# Mutating a nanobody against general transcription factor IIE subunit 1

The target is the HTH TFE/IIEalpha-type domain of general transcription factor IIE subunit 1 from Dictyostelium discoideum.

Target sequence: LDDLVKMVIRAFYPDEYAVIIDGLLREKKRIKDEDLALRLRIQQKYVRKILMDLKGDSMVKSSDVKVEAKGPNERGSTHLLWYIDYKHII

Starting nanobody, numbered sequentially rather than by an antibody scheme: QWQLVESGGGLVQAGGSLRLSCTASGFTFDIPIMGWYRQTAGNEREWVAFIDTNGRISYADSVKGRFTISRDNAKNTVYLQMNSLKPEDTAVYYCATVAKDGGKIKLYWGQGTPVTVSS

Predicted starting complex, target first:
């Protein structure tokens, strides 16, 4: 299945999109865009832009992970974890 | 109107061979990816093999080394040579194409051709 995903991304998207997808395929778990950017040595800004484009085309999905506030002056935050949307690729 | 016309299915004994073919016609756009998927009784469809116009190929692990995919770009025809067939290869085999149509990536697939491998 991963090889089909690689074929589709290369046939229809620029090379920088294939780099992002190849990065996601190497992960055994869902990953934050900042962590993916670190592993790929690409600016987070570009990684997030590409992930949002791919999400719009149903190639990837995101899920929320909430980080609770740790003190009286801190707010909780939500982090997005990214993964391949295998259901739409077939 | 577009068509995907499959042929070559049938009944074969284990260890035997079949050659499937599929011709795409009536498409008004390029077809960069052609291939096959199959559906066994009571299960979801699984991909089998895909090939692009540049000859890049991907096989499912279950068929690697036994099946060979090829295409004739001029005829928009894809072939699947199935060797060393096993009873677990019994399925309906569907021709499939992946193409960009109206700015969207779409999957097109045919009616399927049944393959039965007897022991």
């Amino acid at each position: 299945l991963d090889d089909l995903v690689k074929m589709v991304i290369r046939a229809f998207y620029p090379d920088e999109y294939a780099v992002i997808i190849d990065g996601l395929l190497r992960e055994k778990k869902r990953i934050k865009d900042e962590d993916l950017a670190l592993r790929l040595r690409i600016q987070q800004k570009y990684v997030r832009k590409i992930l949002m484009d791919l999400k719009g085309d149903s190639m990837v999905k995101s899920s929320d992970v909430k980080v609770e506030a740790k003190g009286p002056n801190e707010r909780g935050s939500t982090h997005l974890l990214w993964y391949i949307d295998y259901k739409h690729i077939i | 109107q577009w068509q995907l016309v499959e042929s070559g299915g049938g009944l074969v004994q284990a260890g035997g061979s079949l050659r499937l073919s599929c011709t795409a016609s009536g498409f008004t756009f390029d077809i960069p990816i052609m291939g096959w998927y199959r559906q066994t009784a009571g299960n979801e469809r699984e991909w089998v093999a895909f090939i692009d116009t540049n000859g890049r190929i991907s096989y499912a692990d279950s068929v690697k080394g036994r099946f060979t995919i090829s295409r004739d770009n001029a005829k928009n025809t894809v072939y699947l040579q199935m060797n060393s067939l096993k009873p677990e290869d019994t399925a309906v085999y569907y021709c499939a194409t992946v193409a960009k149509d109206g700015g969207k990536i779409k999957l097109y697939w045919g009616q399927g051709t049944p393959v039965t491998v007897s022991s």

Every structure and binding outcome here comes from computation, and none is measured.

## K100M

Do you think K100M, in CDR3, pushes the predicted affinity up or down? Neither way, it seems, so the starting design remains the incumbent.

Lysine and methionine both rest against the target's Phe12, suggesting that the nonpolar stem of lysine already does what methionine can. Elsewhere, the binder's Ile105 gains a backbone hydrogen bond to target His88, while its Arg56 comes close to the like-charged target Arg10.

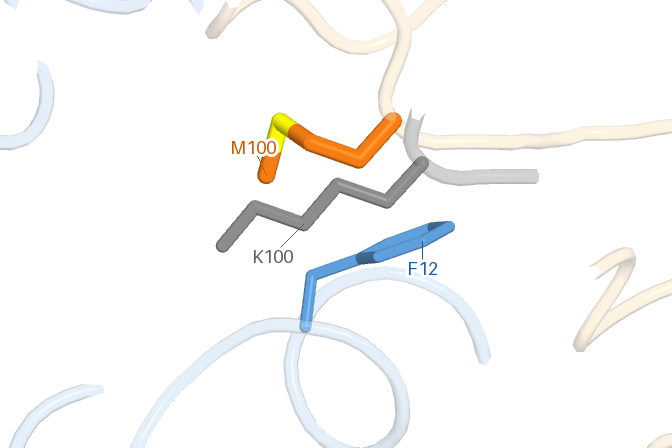
K100M, with the old side chain in gray, the new one in orange and the target's Phe12 in blue. In every panel, a dashed line is a polar contact in that particular model; the text counts only contacts that most of the models share.

## F50Y and I105V

Are F50Y in CDR2 and I105V in CDR3 likely to make the binder stickier? No, it is predicted to be slightly less sticky, and both are dropped.

In the incumbent, Phe50 lies against target Leu4 and Met7, and Ile105 against target Phe12 and Tyr13. The variant cannot be placed reliably, so its contacts are unknown. Either adding a hydroxyl beside a greasy patch or shortening a side chain could be responsible.

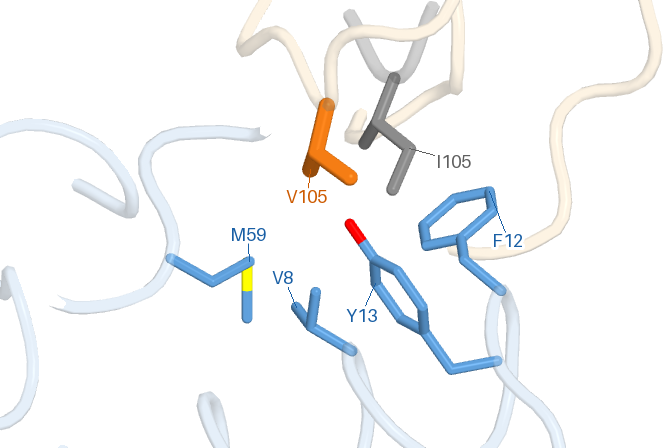
I105V beside the target's Val8, Phe12, Tyr13 and Met59.

## F50V

What's the verdict on F50V? Neutral: predicted binding is about the same, and the incumbent stays.

Valine reaches the same helical target residues as phenylalanine, Leu4 and Met7, and the binder's Ser58 now meets that methionine too. An aromatic ring appears unnecessary on this patch.

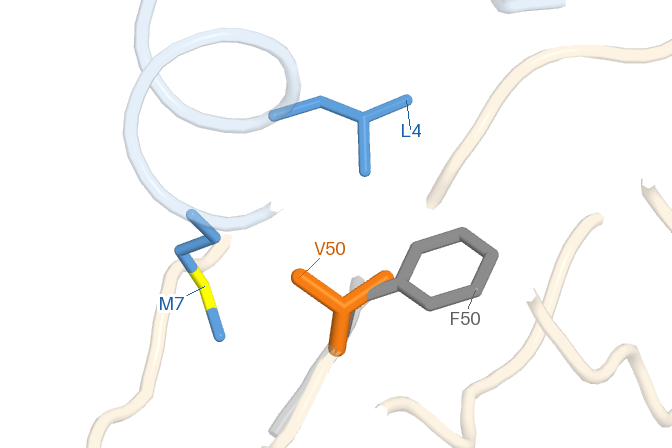
F50V beside the target's Leu4 and Met7.

## I33V and R56W

Would ordering I33V in CDR1 with R56W in CDR2 give you a better binder? No, the prediction is an equivalent one, so neither is kept.

The binder's Ile33 spans target Met7, Val8 and Ala11, whereas the shorter valine reaches only Met7. Tryptophan keeps arginine's contact with target Arg10 and adds Met7, while the binder's Asp52 forms a salt bridge with Arg10. Gains and losses may cancel.

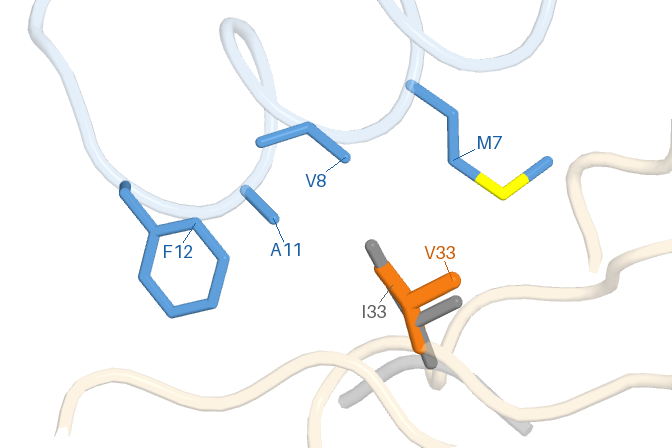
I33V beside the target's Met7, Val8, Ala11 and Phe12.

## L107Q

What would you expect from L107Q in CDR3? Expect slightly stronger binding, which makes this variant the incumbent.

Leucine only grazes the target's Ile90. Glutamine settles against it and hydrogen-bonds to the backbone of target Ile89. An amide can pair with exposed backbone as a hydrocarbon cannot, which may explain the small gain.

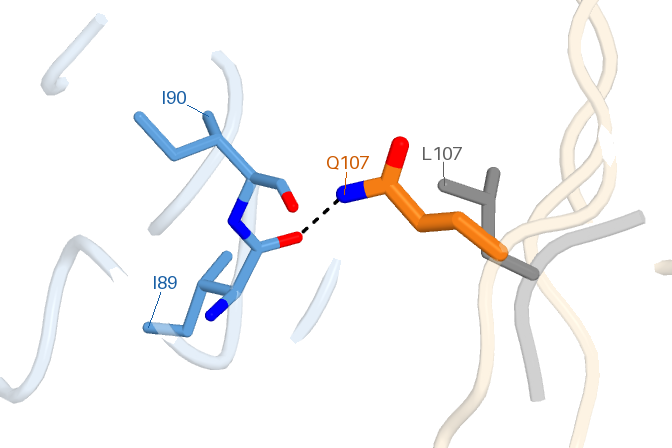
L107Q beside the target's Ile89 and Ile90.

## I57T

Does I57T, in CDR2, move the modelled affinity up or down? Apparently neither, and the incumbent keeps isoleucine.

Both side chains merely brush the target's Met7, so there is probably little packing to lose. A new hydrogen bond from the binder's Lys104 to the backbone of target Gly56 brings no evident benefit.

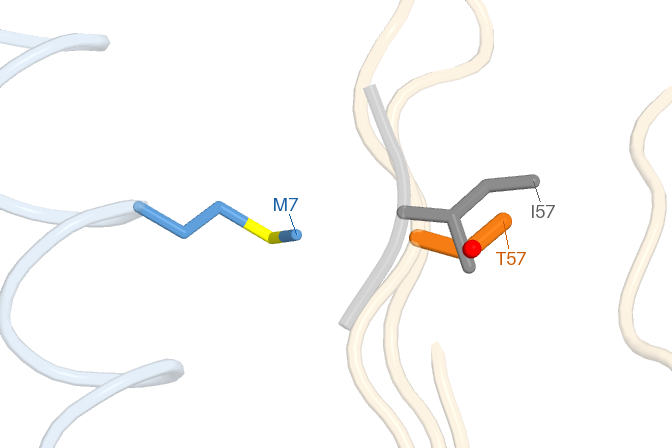
I57T beside the target's Met7.

## S58A and V98I

Are S58A in CDR2 and V98I in CDR3 likely to make the binder stickier? Yes, it is predicted to be stickier, and both join L107Q in the incumbent.

The partners do not change: binder position 58 still meets target Asp3, and position 98 target Phe12. Both mutations add hydrophobic character and might improve the fit, but the contacts neither explain the gain nor show which matters.

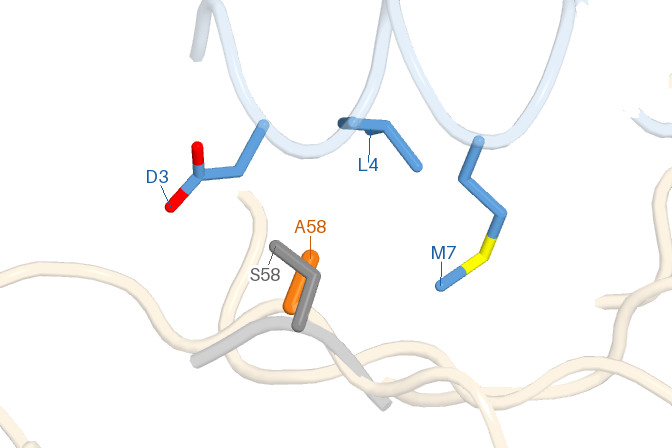
S58A beside the target's Asp3, Leu4 and Met7.

## K104L

What's your verdict on K104L, in CDR3? It is neutral, with computed binding essentially unchanged, so lysine stays.

Neither residue holds a lasting contact with the target in this comparison, so leucine presumably has nowhere to bury itself. Contacts gained elsewhere, including binder Ile33 with target Phe12, make no clear difference.

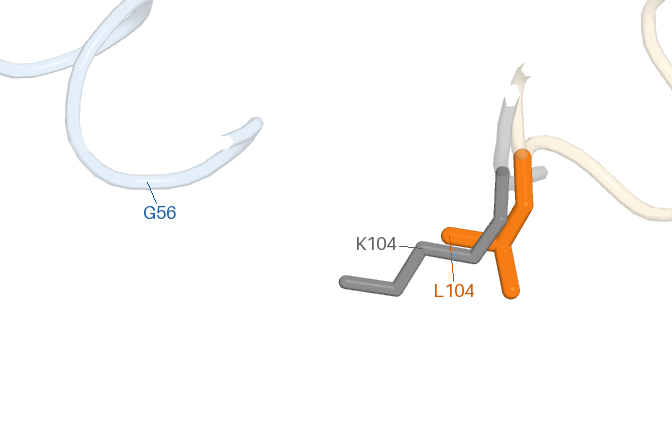
K104L beside the target's Gly56.

## I105M and Q107Y

Would I105M with Q107Y give you a better binder than the incumbent? No, they are predicted to give an equivalent one and are set aside.

At binder position 105, methionine keeps target Phe12 and trades Tyr13 for Val8. Tyrosine preserves glutamine's hydrogen bond to the backbone of target Ile89 and also leans on that residue. Each replacement seems able to do its predecessor's job.

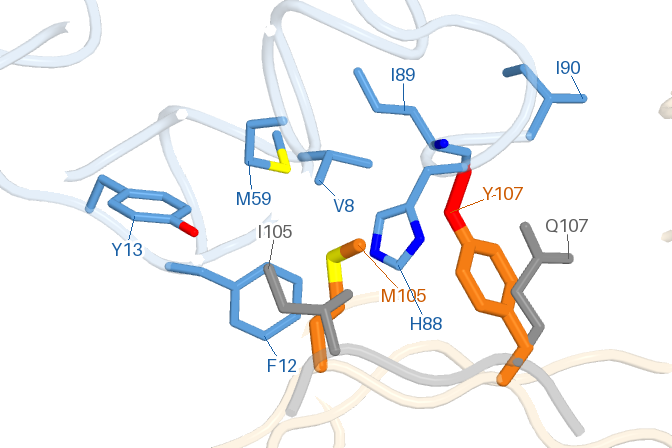
I105M and Q107Y among target residues including Val8, Phe12, Tyr13 and Ile89.

## F50I and I57M

What would you expect if F50I and I57M were applied together? Expect roughly unchanged binding, with neither carried forward.

Isoleucine covers target Leu4 and Met7 as phenylalanine does, again suggesting that binder position 50 accepts several hydrophobic shapes. Methionine at 57 stays on the fringe of target Met7. That target residue loses the binder's Ile33 but picks up its Arg56.

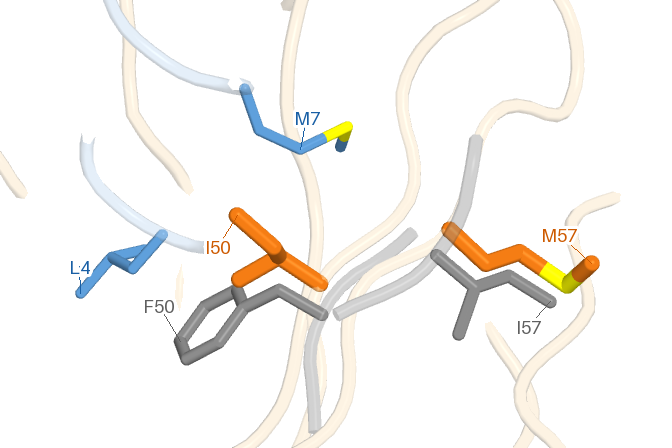
F50I and I57M beside the target's Leu4 and Met7.

## N54D

Which way does N54D, in CDR2, push the predicted affinity? Neither way, it seems, and the incumbent stands.

Neither asparagine nor aspartate engages the target consistently, so the new charge has no obvious partner. Elsewhere, the binder's Tyr37 and Gln107 gain hydrogen bonds to the backbone of target Ile90, while its Phe50 lets go of target Met7.

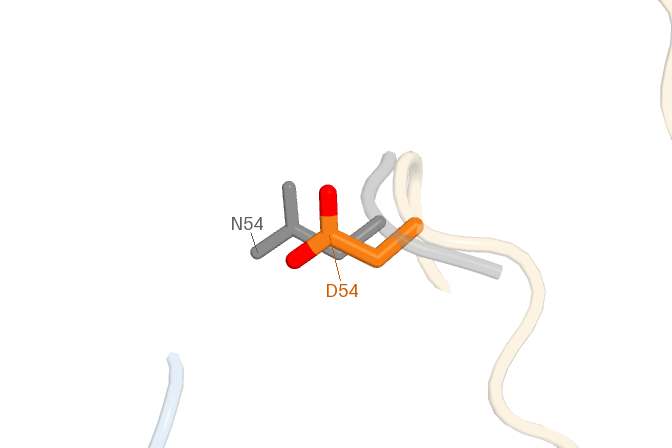
N54D, with no target residue near enough to draw.

## P32F, I33D and I57F

Is the combination of P32F and I33D in CDR1 with I57F likely to be stickier? No, it is predicted to be far less sticky and is discarded.

The incumbent's Pro32 touches target Phe12, its Ile33 covers target Met7, Val8 and Ala11, and its Ile57 is peripheral. No dependable structure emerges for the variant complex. Aspartate is a plausible culprit, since burying a charge against a nonpolar helix face is costly, but either new ring could contribute.

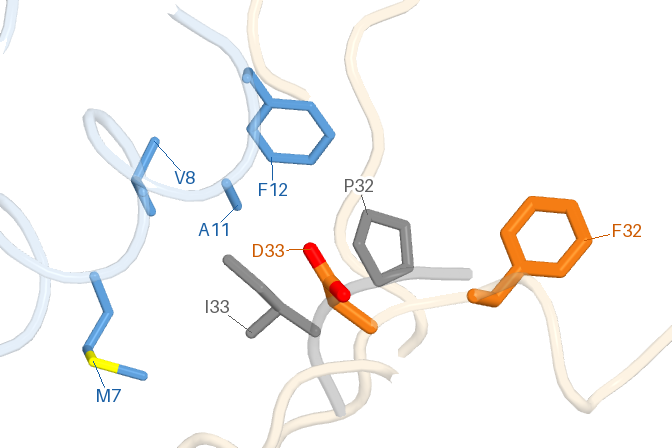
I33D and P32F beside the target's Met7, Val8, Ala11 and Phe12.

## Q107L

What's the verdict on Q107L, which restores the starting residue? Neutral: modelled binding hardly moves, and the incumbent retains glutamine.

Leucine gives up the hydrogen bond to the backbone of target Ile89 and only skims Ile90, while the binder's Arg56 gains target Met7. Given the slight gain from L107Q earlier, that bond is probably a small advantage that depends on its surroundings.

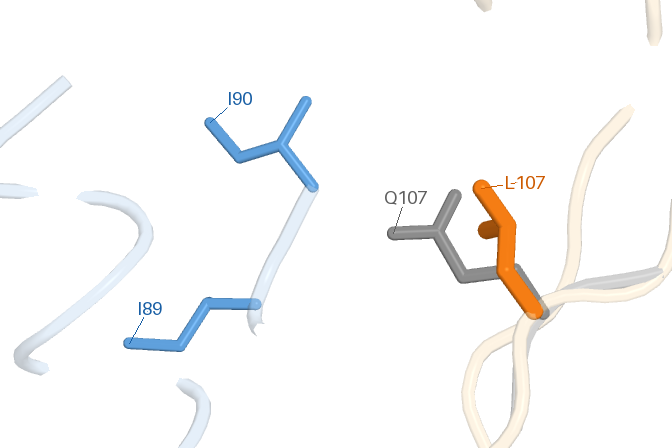
Q107L beside the target's Ile89 and Ile90.

## P32Y, I33M and Q107L

Would ordering P32Y, I33M and Q107L together get you a better binder? No, the prediction is a worse one, so the incumbent stays.

Tyrosine loses proline's contact with target Phe12, methionine exchanges target Ala11 for Phe12, and leucine loses the bond to target Ile89. The binder's Lys100 gains a salt bridge to target Asp57, apparently too little to compensate. Since Q107L alone is neutral, suspicion falls on the CDR1 pair or on the combination.

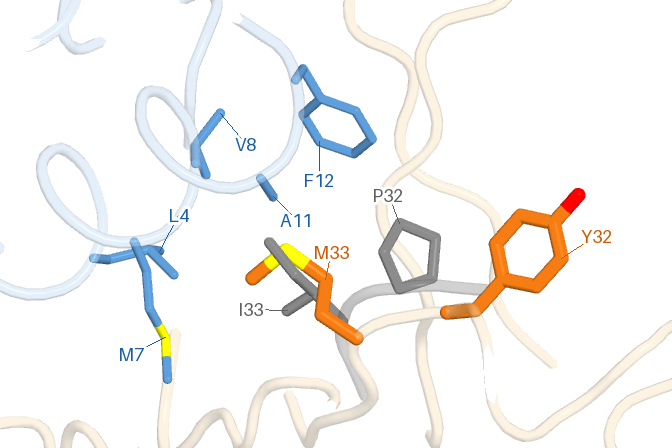
I33M and P32Y beside the target's Leu4, Met7, Val8, Ala11 and Phe12.

## P32I, N54G and A99F

What would you expect from P32I, N54G and A99F, one in each CDR? Expect stronger binding, probably, and all three enter the incumbent.

Isoleucine keeps proline's contact with target Phe12, binder position 54 still has no stable partner, and phenylalanine at 99 only grazes Phe12, as alanine does. Nearby packing shifts: target Phe12 swaps the binder's Ile98 for its Ile33, and target Tyr13 swaps the binder's Ile105 for its Lys100. The loops may sit better, but no single mutation can be credited.

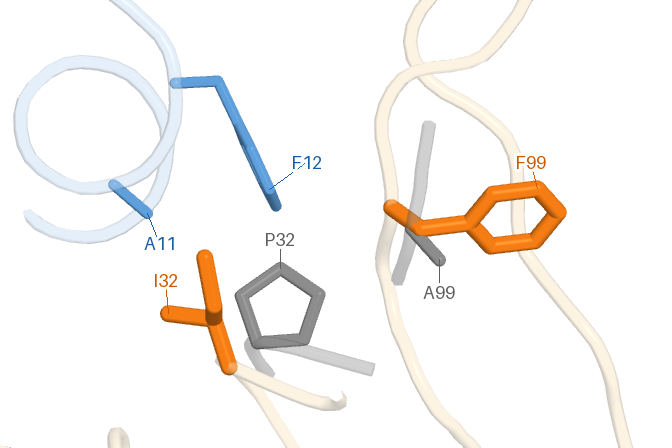
P32I and A99F beside the target's Ala11 and Phe12.

## D52W

In your opinion, does D52W in CDR2 send the predicted affinity up or down? Down, and by a lot, so aspartate stays.

The binder's Asp52 touches target Met7, and tryptophan extends this to Arg10 and Ala11. However, the binder's Ala58, Lys100 and Lys104 lose their packing against target Leu4, Tyr13 and Asp57, respectively. The bulky ring may lever the binder out of position, and it also removes a negative charge near target Arg10.

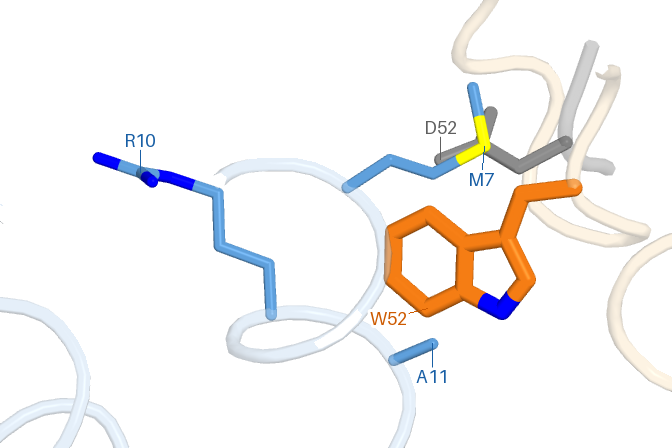
D52W beside the target's Met7, Arg10 and Ala11.

## I105V and Q107L

Are I105V and Q107L likely to make the binder stickier? No, it is predicted to be much less sticky, and neither is kept.

The incumbent's Ile105 nestles among target Val8, Phe12 and Met59. Valine loses Phe12, though it gains a backbone hydrogen bond to target His88, and leucine again forfeits the bond to target Ile89. The shortened side chain at 105 is the likelier cause, but I105V is never tried alone, and the neutral result for Q107L comes from an earlier incumbent.

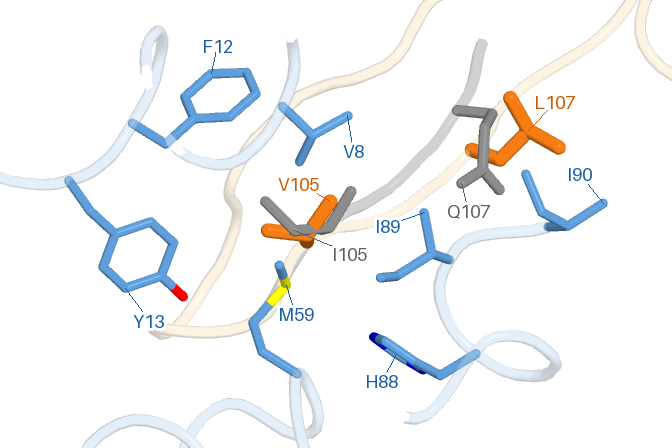
I105V and Q107L among target residues including Val8, Phe12, Met59, His88 and Ile89.

## The resulting nanobody

The best design overall carries P32I, N54G, S58A, V98I, A99F and L107Q. It is predicted to bind far better than the start, with moderate confidence in the modelled interface.

Its sequence: QWQLVESGGGLVQAGGSLRLSCTASGFTFDIIIMGWYRQTAGNEREWVAFIDTGGRIAYADSVKGRFTISRDNAKNTVYLQMNSLKPEDTAVYYCATIFKDGGKIKQYWGQGTPVTVSS

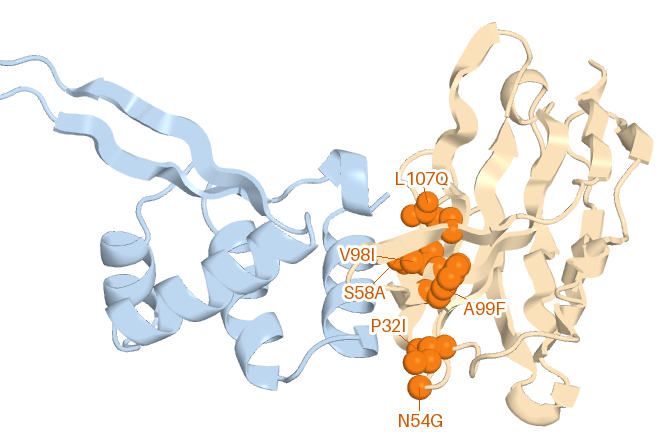
The whole final complex, with the target in pale blue, the binder in pale orange and side chains that differ from the start as orange spheres.

## What this target wants

The predictions favor hydrophobic cover for the target helix bearing Leu4, Met7, Val8, Ala11 and Phe12. The binder supplies it through Ile32, Ile33, framework Trp47, Phe50 and Ile105. Position 50 also accepts valine or isoleucine. Position 105 seems to need enough length to reach target Phe12, as isoleucine and methionine do.

Around this core, the favored design makes polar contacts. Its Lys100 forms a salt bridge with target Asp57, its Lys104 hydrogen-bonds to target Gly56 and Ser58, and its Gln107 bonds to the backbone of target Ile89. Each can be replaced in an earlier incumbent at little predicted cost, so they appear secondary.

The predictions argue against tryptophan at binder position 52. Less certainly, because these mutations come in groups, they also disfavor aspartate at 33, aromatic rings at 32 and valine at 105. Added contacts alone often bring no predicted gain, so judge a mutation by what happens across the whole interface.